The target is cytochrome c oxidase assembly protein subunit 17, a small eukaryotic copper chaperone.

Target sequence: MGSSLTTPLNITDESKTSAKKKKICCVCLDTKKLRDECIVNLGEQKCKKYIDDHNQCLRNEGFDIK

The site is a mostly helical surface that mixes hydrophobic and charged side chains. The binder is an antibody Fv, numbered sequentially along each chain.

Starting design: VH: QVQLQESGPGLVKPSETLSLTCTVSGGSISGGRQAWGWIRQPPGKGLEWIGSIIHTGISFYNPSLKSRVTISVDTSKNQFSLKMNSMTAADTAVYYCARESRFRIGSGGSSTTVAFDYWGQGTLVTVSS VL: QSALTQPPSVSGAPGQRVAISCTGSSANIEDLENVHWYQQLPRTAPKLLIYGNSYRPSGVPDRFSGSQSGTSASLVITGLQPEDEADYFCQSFDSSLSADVFGTGTKVTVL

Predicted complex (target, then binder):
């Protein structure tokens, strides 16, 4: 009998969505918009500034962004 | 087919502000997947990128010029513009506007790069008393 | 900036091969399909000749070719013709500067 009796992932998903936990897709919307517009027009390579700005906003919101 | 035309004064006094406009025809500045750039060339010398702008207002500047350059876009007029403060004799150059376009590259076209595919004819700006 | 260095001039007789180097760094050439070449005929605007190291836009003859290895790129013109006499510039995006950079330029003379 191993430790393989873990609960289904469905329970984990419901718990996390019911909390007042911010989702990464839904914060820093201003910097996200600028990043996305830059990338759509020029590709990621030329948009490092806007990618870095958005990542810094996410770090300020408590996300672990490298 | 896309065409770009620079307009503005050919003579600027030292310490004054250069103001140039690029009018785009044969295509929309709001079309996406492109940027709009300014490049200059002092007489007999090489090319220097000044900056670029996307139709949404997102802009990029040469770090060596950033403190005195502003690029703007007016989508209703299909134009983008350059302002450069504190002009000196060293700023005498032909000023080009140009379109940066995304091109597919790599195996199966899976990657892109951007290059300046359409250029205006250029306008000489002389900085003199 | 002179982030991309080119020889000031090269020359060749009609029909010969010339090569133009563009030397940069890992920030602007290496590991990216990122180098573009422009031809500038006398008193005209630059014209896109090669993009993404080696791709030719429609209308550019196949005697123009580009390549990249390490921190350097090269433009080769084979079958040199009198109308090829022009200035040639490489260009890339420099990731450390977050800026487009042009090479110092090479004048091709047809003898």
């Amino acid at each position: 009998m191993g430790s393989s009796l873990t609960t289904p992932l469905n329970i984990t998903d419901e718990s996390k969505t019911s909390a007042k936990k911010k989702k990464i897709c839904c914060v820093c919307l201003d910097t996200k918009k600028l990043r996305d517009e830059c990338i759509v027009n020029l590709g990621e390579q030329k948009c490092k500034k806007y990618i870095d700005d958005h990542n810094q906003c996410l770090r300020n919101e408590g996300f672990d962004i490298k | 087919q896309v065409q770009l035309q620079e307009s503005g004064p050919g003579l600027v006094k030292p310490s004054e502000t250069l103001s140039l406009t690029c009018t785009v025809s044969g295509g929309s500045i709001s079309g996406g997947r492109q940027a709009w750039g300014w490049i200059r060339q002092p007489p007999g010398k090489g090319l220097e990128w000044i900056g670029s702008i996307i139709h949404t207002g997102i802009s990029f500047y040469n770090p060596s010029l950033k403190s005195r350059v502003t690029i703007s876009v007016d989508t209703s007029k299909n134009q983008f513009s350059l302002k450069m403060n504190s002009m000196t004799a060293a700023d005498t150059a032909v000023y080009y506007c140009a379109r940066e376009s995304r091109f597919r590259i790599g195996s199966g076209g899976s990657s892109t790069t951007v290059a300046f595919d359409y250029w205006g004819q250029g306008t000489l700006v002389t900085v003199s008393s | 900036q002179s982030a991309l260095t080119q020889p000031p001039s090269v020359s060749g007789a009609p029909g010969q091969r010339v090569a133009i180097s563009c030397t940069g760094s890992s920030a602007n050439i290496e590991d990216l399909e990122n180098v573009h070449w422009y031809q500038q005929l006398p008193r005209t605007a630059p014209k896109l000749l090669i993009y993404g190291n080696s791709y030719r836009p429609s209308g550019v003859p196949d005697r123009f070719s580009g390549s990249q290895s390490g921190t350097s790129a090269s433009l080769v013109i084979t079958g040199l013709q009198p109308e090829d006499e022009a200035d040639y510039f490489c260009q890339s995006f420099d990731s450390s500067l977050s800026a487009d950079v042009f090479g110092t330029g090479t004048k091709v003379t047809v003898l």

Initially, heavy-chain Ala35, Ile54, Phe60, Arg102 and Val114 surround target Leu42, while heavy-chain Glu100 and light-chain Asp100 form salt bridges with target Lys46. Every structure and binding outcome here is a computational prediction, not a measurement. Each mutant is made from and compared with the reference, the best design so far.

Problem 1. Heavy-chain Ala35 rests against target Leu42, and heavy-chain Thr56 hydrogen-bonds to target Glu37. What do Ala35Tyr and Thr56Asn do together?

Solution. The mutant ranks far worse and is dropped. No reliable pose emerges. A tyrosine ring may be too large for the space beside target Leu42, but the two edits cannot be separated.

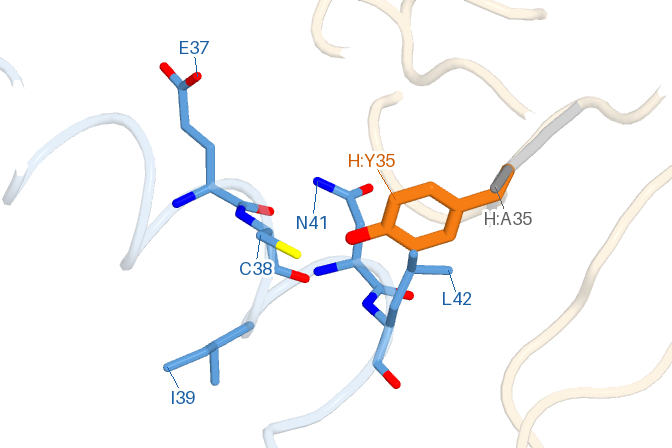
Heavy-chain Ala35Tyr is overlaid on the earlier pose, with the old side chain gray, the new one orange, and target residues including Asn41 and Leu42 blue. These views use one predicted model apiece and draw its polar contacts as dashes; the description keeps to bonds found in a majority of the models.

Problem 2. Heavy-chain Thr56 bonds to target Glu37, and light-chain Phe93 lies against target Lys46. How do Thr56Arg and Phe93Tyr fare?

Solution. This mutant is predicted to bind better and becomes the reference. Light-chain Tyr93 stays against target Lys46, while heavy-chain Arg56 finds no lasting partner. New hydrogen bonds join heavy-chain His55 to target Glu37, and the backbones of heavy-chain Gln34 and Gly57 to target Asn41 and Tyr50, respectively. Heavy-chain Arg33 loses its backbone bond to target Asn41. Either edit could underlie the gain.

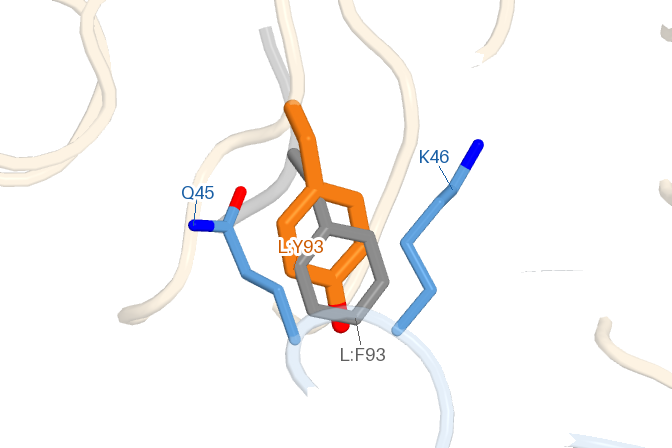
Light-chain Phe93Tyr is shown with target Gln45 and Lys46.

Problem 3. Heavy-chain Gly32, in CDR-H1, only grazes target Asn41. What follows from Gly32Leu?

Solution. The edit is computed to be favorable and is carried forward. The leucine settles against target Val40, and heavy-chain Arg33 regains its backbone bond to target Asn41. The added side chain probably covers hydrophobic surface that glycine cannot reach.

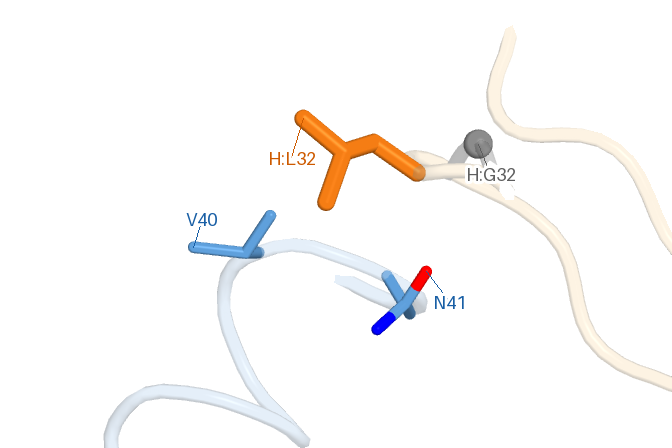
Heavy-chain Gly32Leu is shown with target Val40 and Asn41.

Problem 4. Heavy-chain Ile54, in CDR-H2, contacts target Asn41 and Leu42. What is the effect of Ile54Tyr?

Solution. The mutant scores far below the reference, so isoleucine stays. The complex cannot be modelled with confidence. A long ring with a polar tip likely fits poorly where a compact aliphatic group meets the helix.

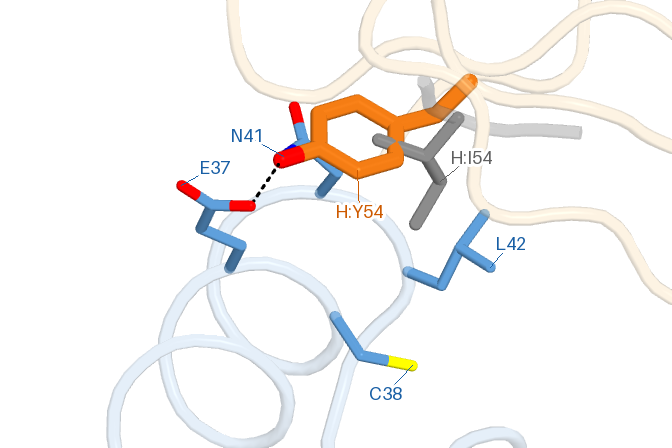
Heavy-chain Ile54Tyr is shown with target Glu37, Cys38, Asn41 and Leu42.

Problem 5. Heavy-chain Val114, in CDR-H3, touches target Leu42 and Lys46. How does Val114Pro compare?

Solution. It ranks about the same and is not adopted. Proline touches the same two residues, with some reshuffling of contacts around target Ile39 and Asn41. One small nonpolar side chain apparently substitutes for another.

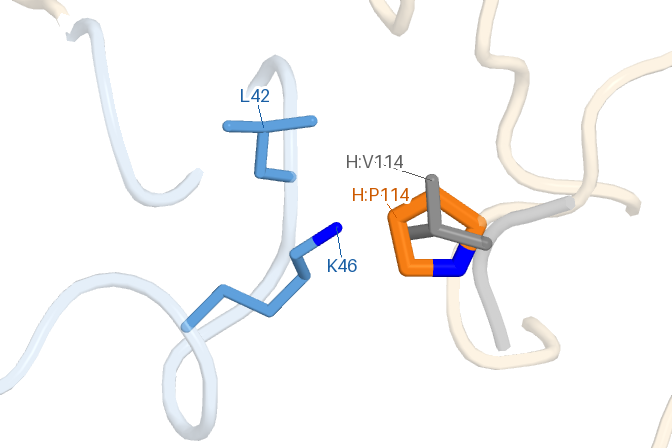
Heavy-chain Val114Pro is shown with target Leu42 and Lys46.

Problem 6. Heavy-chain Leu32 leans on target Val40. What happens with Leu32Arg?

Solution. Predicted binding is essentially unchanged, and leucine remains. Arginine also reaches target Val40, so its aliphatic stem may supply what leucine does.

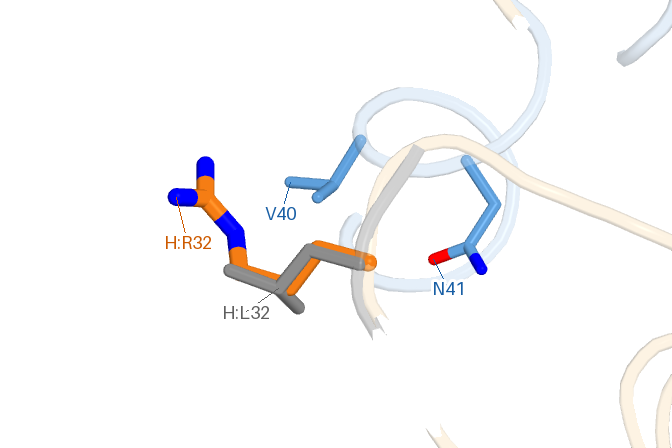
Heavy-chain Leu32Arg is shown with target Val40 and Asn41.

Problem 7. Light-chain Glu33, in CDR-L1, has no persistent contact with the target. What does Glu33Gly do?

Solution. The mutant scores about level with the reference, which stands. Glycine makes no lasting contact either, suggesting that this side chain contributes little to the interface.

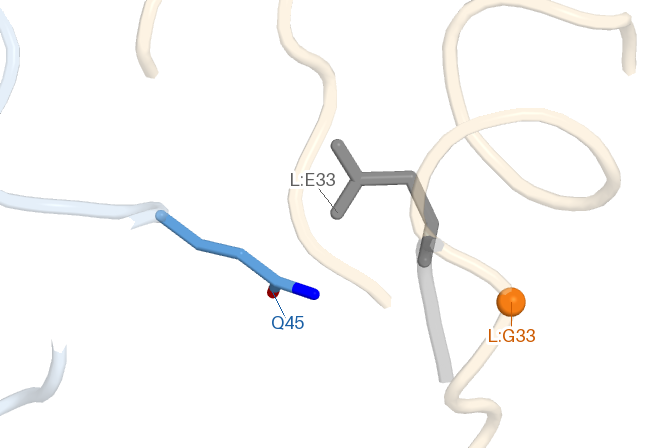
Light-chain Glu33Gly is shown with target Gln45.

Problem 8. Heavy-chain Gly31 brushes target Asn41, heavy-chain Arg56 has no stable partner, and heavy-chain Val114 meets target Leu42 and Lys46. What comes of Gly31Arg, Arg56Thr and Val114Arg?

Solution. The combination is predicted to destabilize the complex and is discarded. Heavy-chain Arg31 still only brushes target Asn41, and heavy-chain Thr56 bonds to target Glu37. Heavy-chain Arg114 hydrogen-bonds to the backbone of target Asn41 and Leu42 but leaves Lys46, while heavy-chain Gln34 and Ile58 lose contacts. A positive charge near that lysine may be costly, though no edit is isolated.

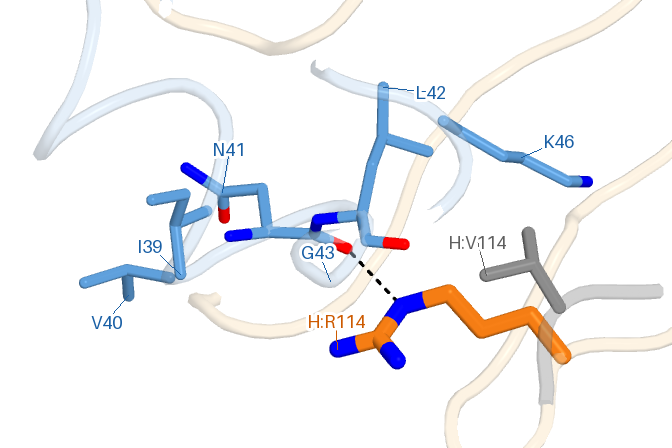
Heavy-chain Val114Arg is shown with target residues including Asn41, Leu42 and Lys46.

Problem 9. Heavy-chain Gln34 bonds through its backbone to target Asn41, and heavy-chain Arg102, in CDR-H3, bonds to the backbone of target Ile39 and Val40. How do Gln34Asn and Arg102Leu fare?

Solution. The pair ranks worse and is not kept. Heavy-chain Asn34 preserves the backbone bond, while heavy-chain Leu102 trades arginine's hydrogen bonds for contact with target Leu42. Heavy-chain Leu32, Ile58 and Ser59 lose their hold on target Val40, Cys38 and Tyr50, respectively. In this setting, the new packing seems not to repay the losses.

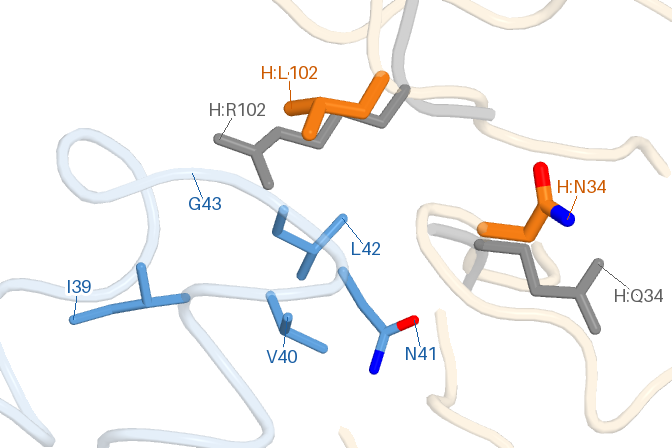
Heavy-chain Arg102Leu and Gln34Asn are shown with target Ile39 through Gly43.

Problem 10. Heavy-chain Gln34 and Arg102 still bond to target Asn41, Ile39 and Val40, and light-chain Glu33 has no steady partner. What if light-chain Glu33Gly accompanies heavy-chain Gln34Asn and Arg102Leu?

Solution. The mutant is predicted to bind worse, so the reference holds. The two heavy-chain residues behave as in the previous mutant, and light-chain Gly33 merely skims target Gln45. The glycine apparently does little to offset the pair.

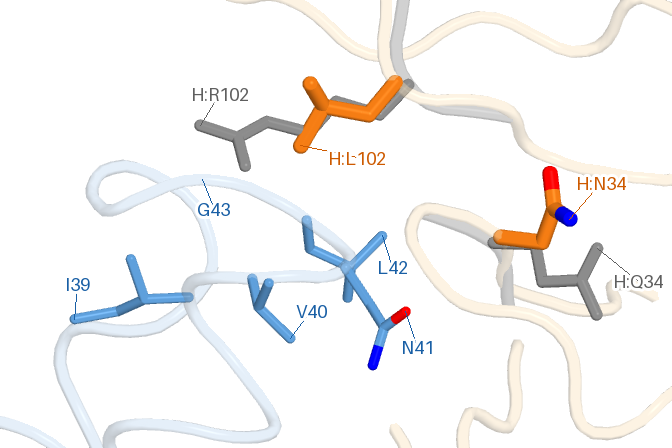
Heavy-chain Arg102Leu and Gln34Asn appear beside target Ile39 through Gly43.

Problem 11. Heavy-chain Leu32 touches target Val40, heavy-chain Phe60 in CDR-H2 spans target Cys38, Leu42 and Tyr50, and light-chain Tyr93 meets target Lys46. What do Leu32Phe, Phe60Ser and Tyr93Asp do?

Solution. They are computed to be strongly unfavorable together and are dropped. Heavy-chain Phe32 has no stable contact, heavy-chain Ser60 shifts to target Lys46, and light-chain Asp93 moves to target Gln45. Heavy-chain Arg102 also loses its bonds to the target backbone. Removing the ring that covers the hydrophobic patch is a plausible cause, but all three edits may contribute.

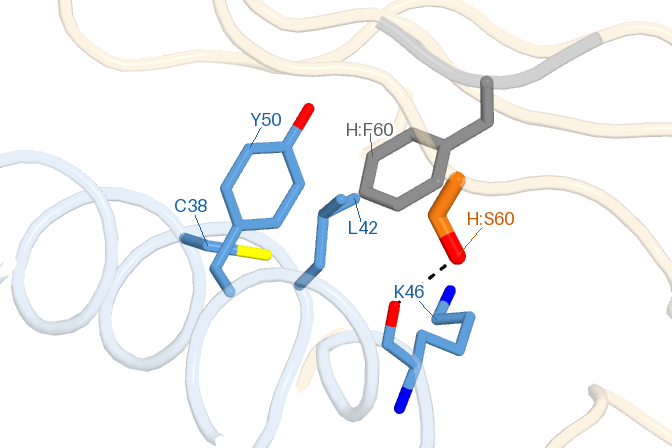
Heavy-chain Phe60Ser is shown with target Cys38, Leu42, Lys46 and Tyr50.

Problem 12. Heavy-chain Arg56, in CDR-H2, lacks a lasting target contact. What does the reversion Arg56Thr do alone?

Solution. The ranking hardly moves, and the reference keeps arginine. Threonine recovers the hydrogen bond to target Glu37, while heavy-chain Ser59 loses its backbone bond to target Tyr50, perhaps an even trade. This suggests that light-chain Phe93Tyr supplies the gain in Problem 2, although the surrounding sequence now differs.

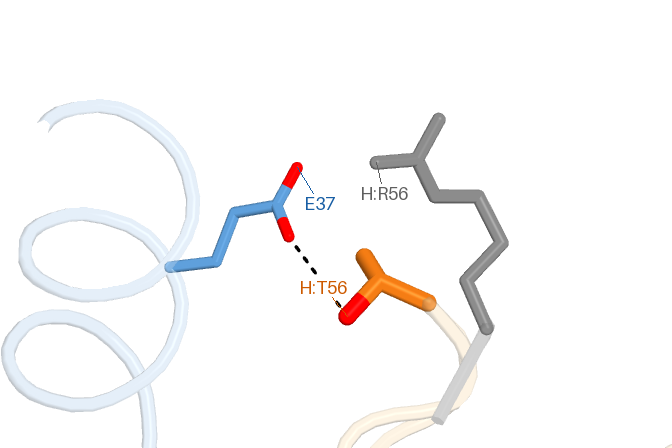
Heavy-chain Arg56Thr is shown with target Glu37, the old binder overlaid on the new pose.

Problem 13. Heavy-chain Gln34 makes a backbone bond to target Asn41, and heavy-chain Arg56 has no regular partner. How does Gln34Asn fare with Arg56Thr?

Solution. The mutant roughly ties with the reference and is set aside. Heavy-chain Thr56 bonds to target Glu37, while heavy-chain Asn34 only grazes target Asn41. Since Gln34Asn is tolerated here, the setbacks in Problems 9 and 10 likely involve heavy-chain Arg102Leu, alone or paired with it.

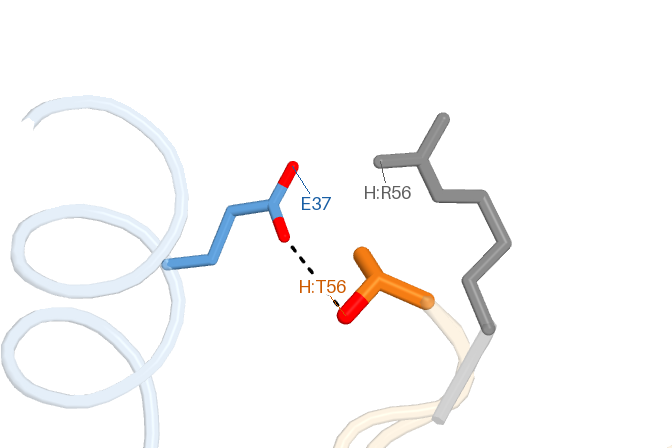
Heavy-chain Arg56Thr appears beside target Glu37, with the earlier binder superimposed on the new pose.

Problem 14. Heavy-chain Arg56 has no stable contact, heavy-chain Arg102 bonds to the backbone of target Ile39 and Val40, and heavy-chain Val114 touches target Leu42 and Lys46. What results from Arg56Thr, Arg102Leu and Val114Pro?

Solution. The mutant scores above the reference and replaces it. Heavy-chain Leu102 lies across target Asn41, Leu42 and Gly43, heavy-chain Pro114 holds target Leu42 and Lys46, and heavy-chain Thr56 bonds to target Glu37. Heavy-chain Ile58 and Ser59 give up some contacts. Arg56Thr and Val114Pro are each neutral alone, and Arg102Leu fares poorly with Gln34Asn, so the gain appears to depend on context. Proline may shape CDR-H3 so that leucine fits over the end of the helix, but Arg102Leu is not tested alone.

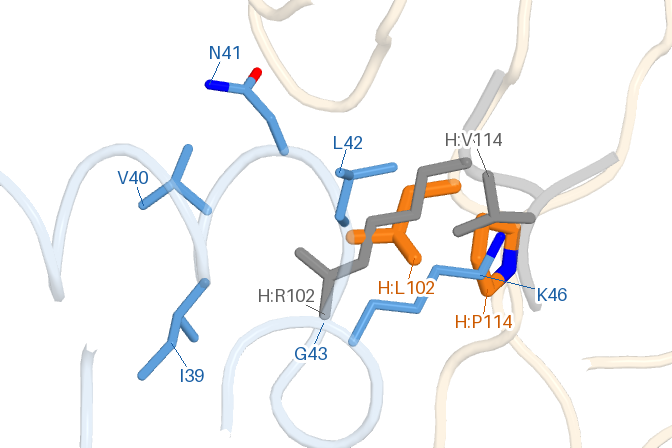
Heavy-chain Arg102Leu and Val114Pro are shown with target Ile39 through Gly43 and Lys46.

Problem 15. Heavy-chain Ala35 contacts target Leu42, heavy-chain Ile58 contacts target Leu34 and Tyr50, and light-chain Tyr93 contacts target Lys46. What is the effect of Ala35Trp, Ile58Tyr and Tyr93Gln?

Solution. Predicted binding is far worse, and none is retained. Without a trustworthy pose, contacts cannot explain the result. Both mutants with a large ring at heavy-chain position 35 fare badly, which hints at crowding, though both carry other edits.

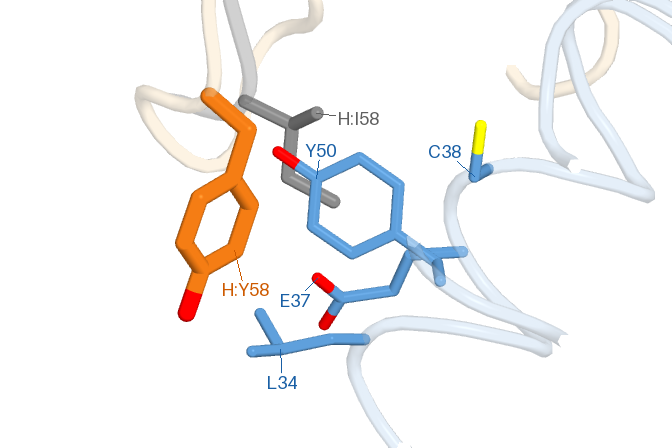
Heavy-chain Ile58Tyr is overlaid on the earlier pose with target Leu34, Glu37, Cys38 and Tyr50.

Problem 16. Heavy-chain Ile54 sits against target Cys38, Asn41 and Leu42, and light-chain Tyr93 against target Lys46. How do Ile54His and Tyr93His compare?

Solution. The mutant ranks far worse, leaving the reference in place. Heavy-chain His54 retains only target Asn41, while light-chain His93 touches target Gln45 and Lys46. Heavy-chain Leu32, Gln34 and Thr56 lose interactions, although Ile58 and Ser59 on that chain regain some. As with Ile54Tyr, a polar ring probably suits this hydrophobic spot poorly, but the light-chain edit may share the blame.

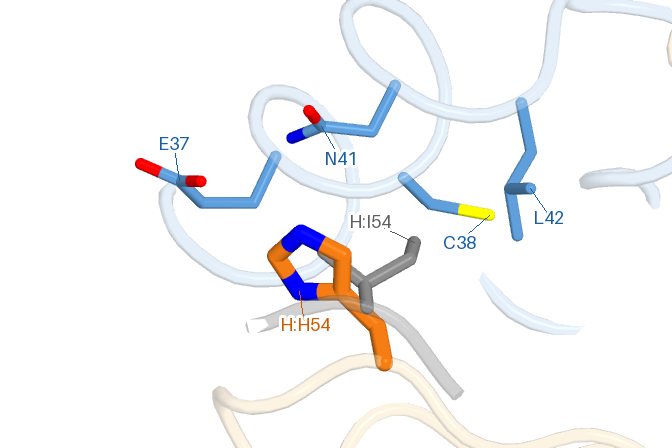
Heavy-chain Ile54His is shown with target Glu37, Cys38, Asn41 and Leu42.

The best design is the mutant from Problem 14. It carries heavy-chain Gly32Leu, Arg102Leu and Val114Pro and light-chain Phe93Tyr, with heavy-chain Thr56 restored. It ranks far better than the start, and its predicted interface is moderately confident.

Final design: VH: QVQLQESGPGLVKPSETLSLTCTVSGGSISGLRQAWGWIRQPPGKGLEWIGSIIHTGISFYNPSLKSRVTISVDTSKNQFSLKMNSMTAADTAVYYCARESLFRIGSGGSSTTPAFDYWGQGTLVTVSS VL: QSALTQPPSVSGAPGQRVAISCTGSSANIEDLENVHWYQQLPRTAPKLLIYGNSYRPSGVPDRFSGSQSGTSASLVITGLQPEDEADYFCQSYDSSLSADVFGTGTKVTVL

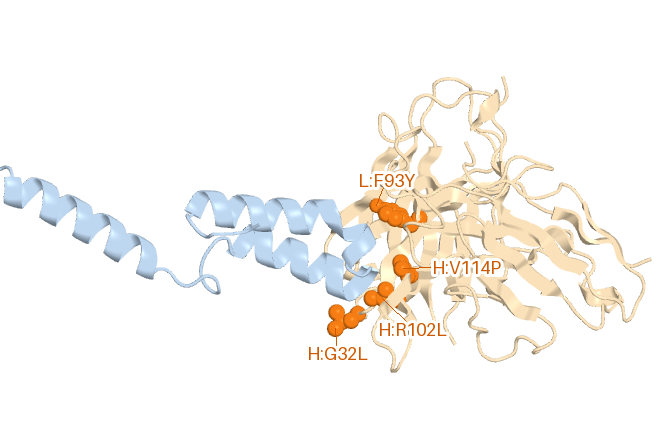
The whole final complex is shown with the target pale blue, the binder pale orange, and side chains that differ from the start as orange spheres.

The predictions favor a close-fitting nonpolar cradle around target Leu42: small Ala35, aliphatic Ile54 and aromatic Phe60 on the heavy chain, joined by its Leu102 and Pro114 in combination. At heavy-chain position 32, they favor a side chain whose aliphatic portion reaches target Val40. In the best model, target Lys46 is held by acidic heavy-chain Glu100 and light-chain Asp100 and by the ring of light-chain Tyr93, while the CDR-H1 backbone bonds to target Asn41. Heavy-chain position 56 accepts threonine or arginine.

The clearest thing to avoid is a polar ring at heavy-chain position 54. With less certainty, because the edits come in groups, the predictions also disfavor bulk at heavy-chain position 35, arginine at heavy-chain position 114, and loss of heavy-chain Phe60 or light-chain Tyr93 to polar replacements.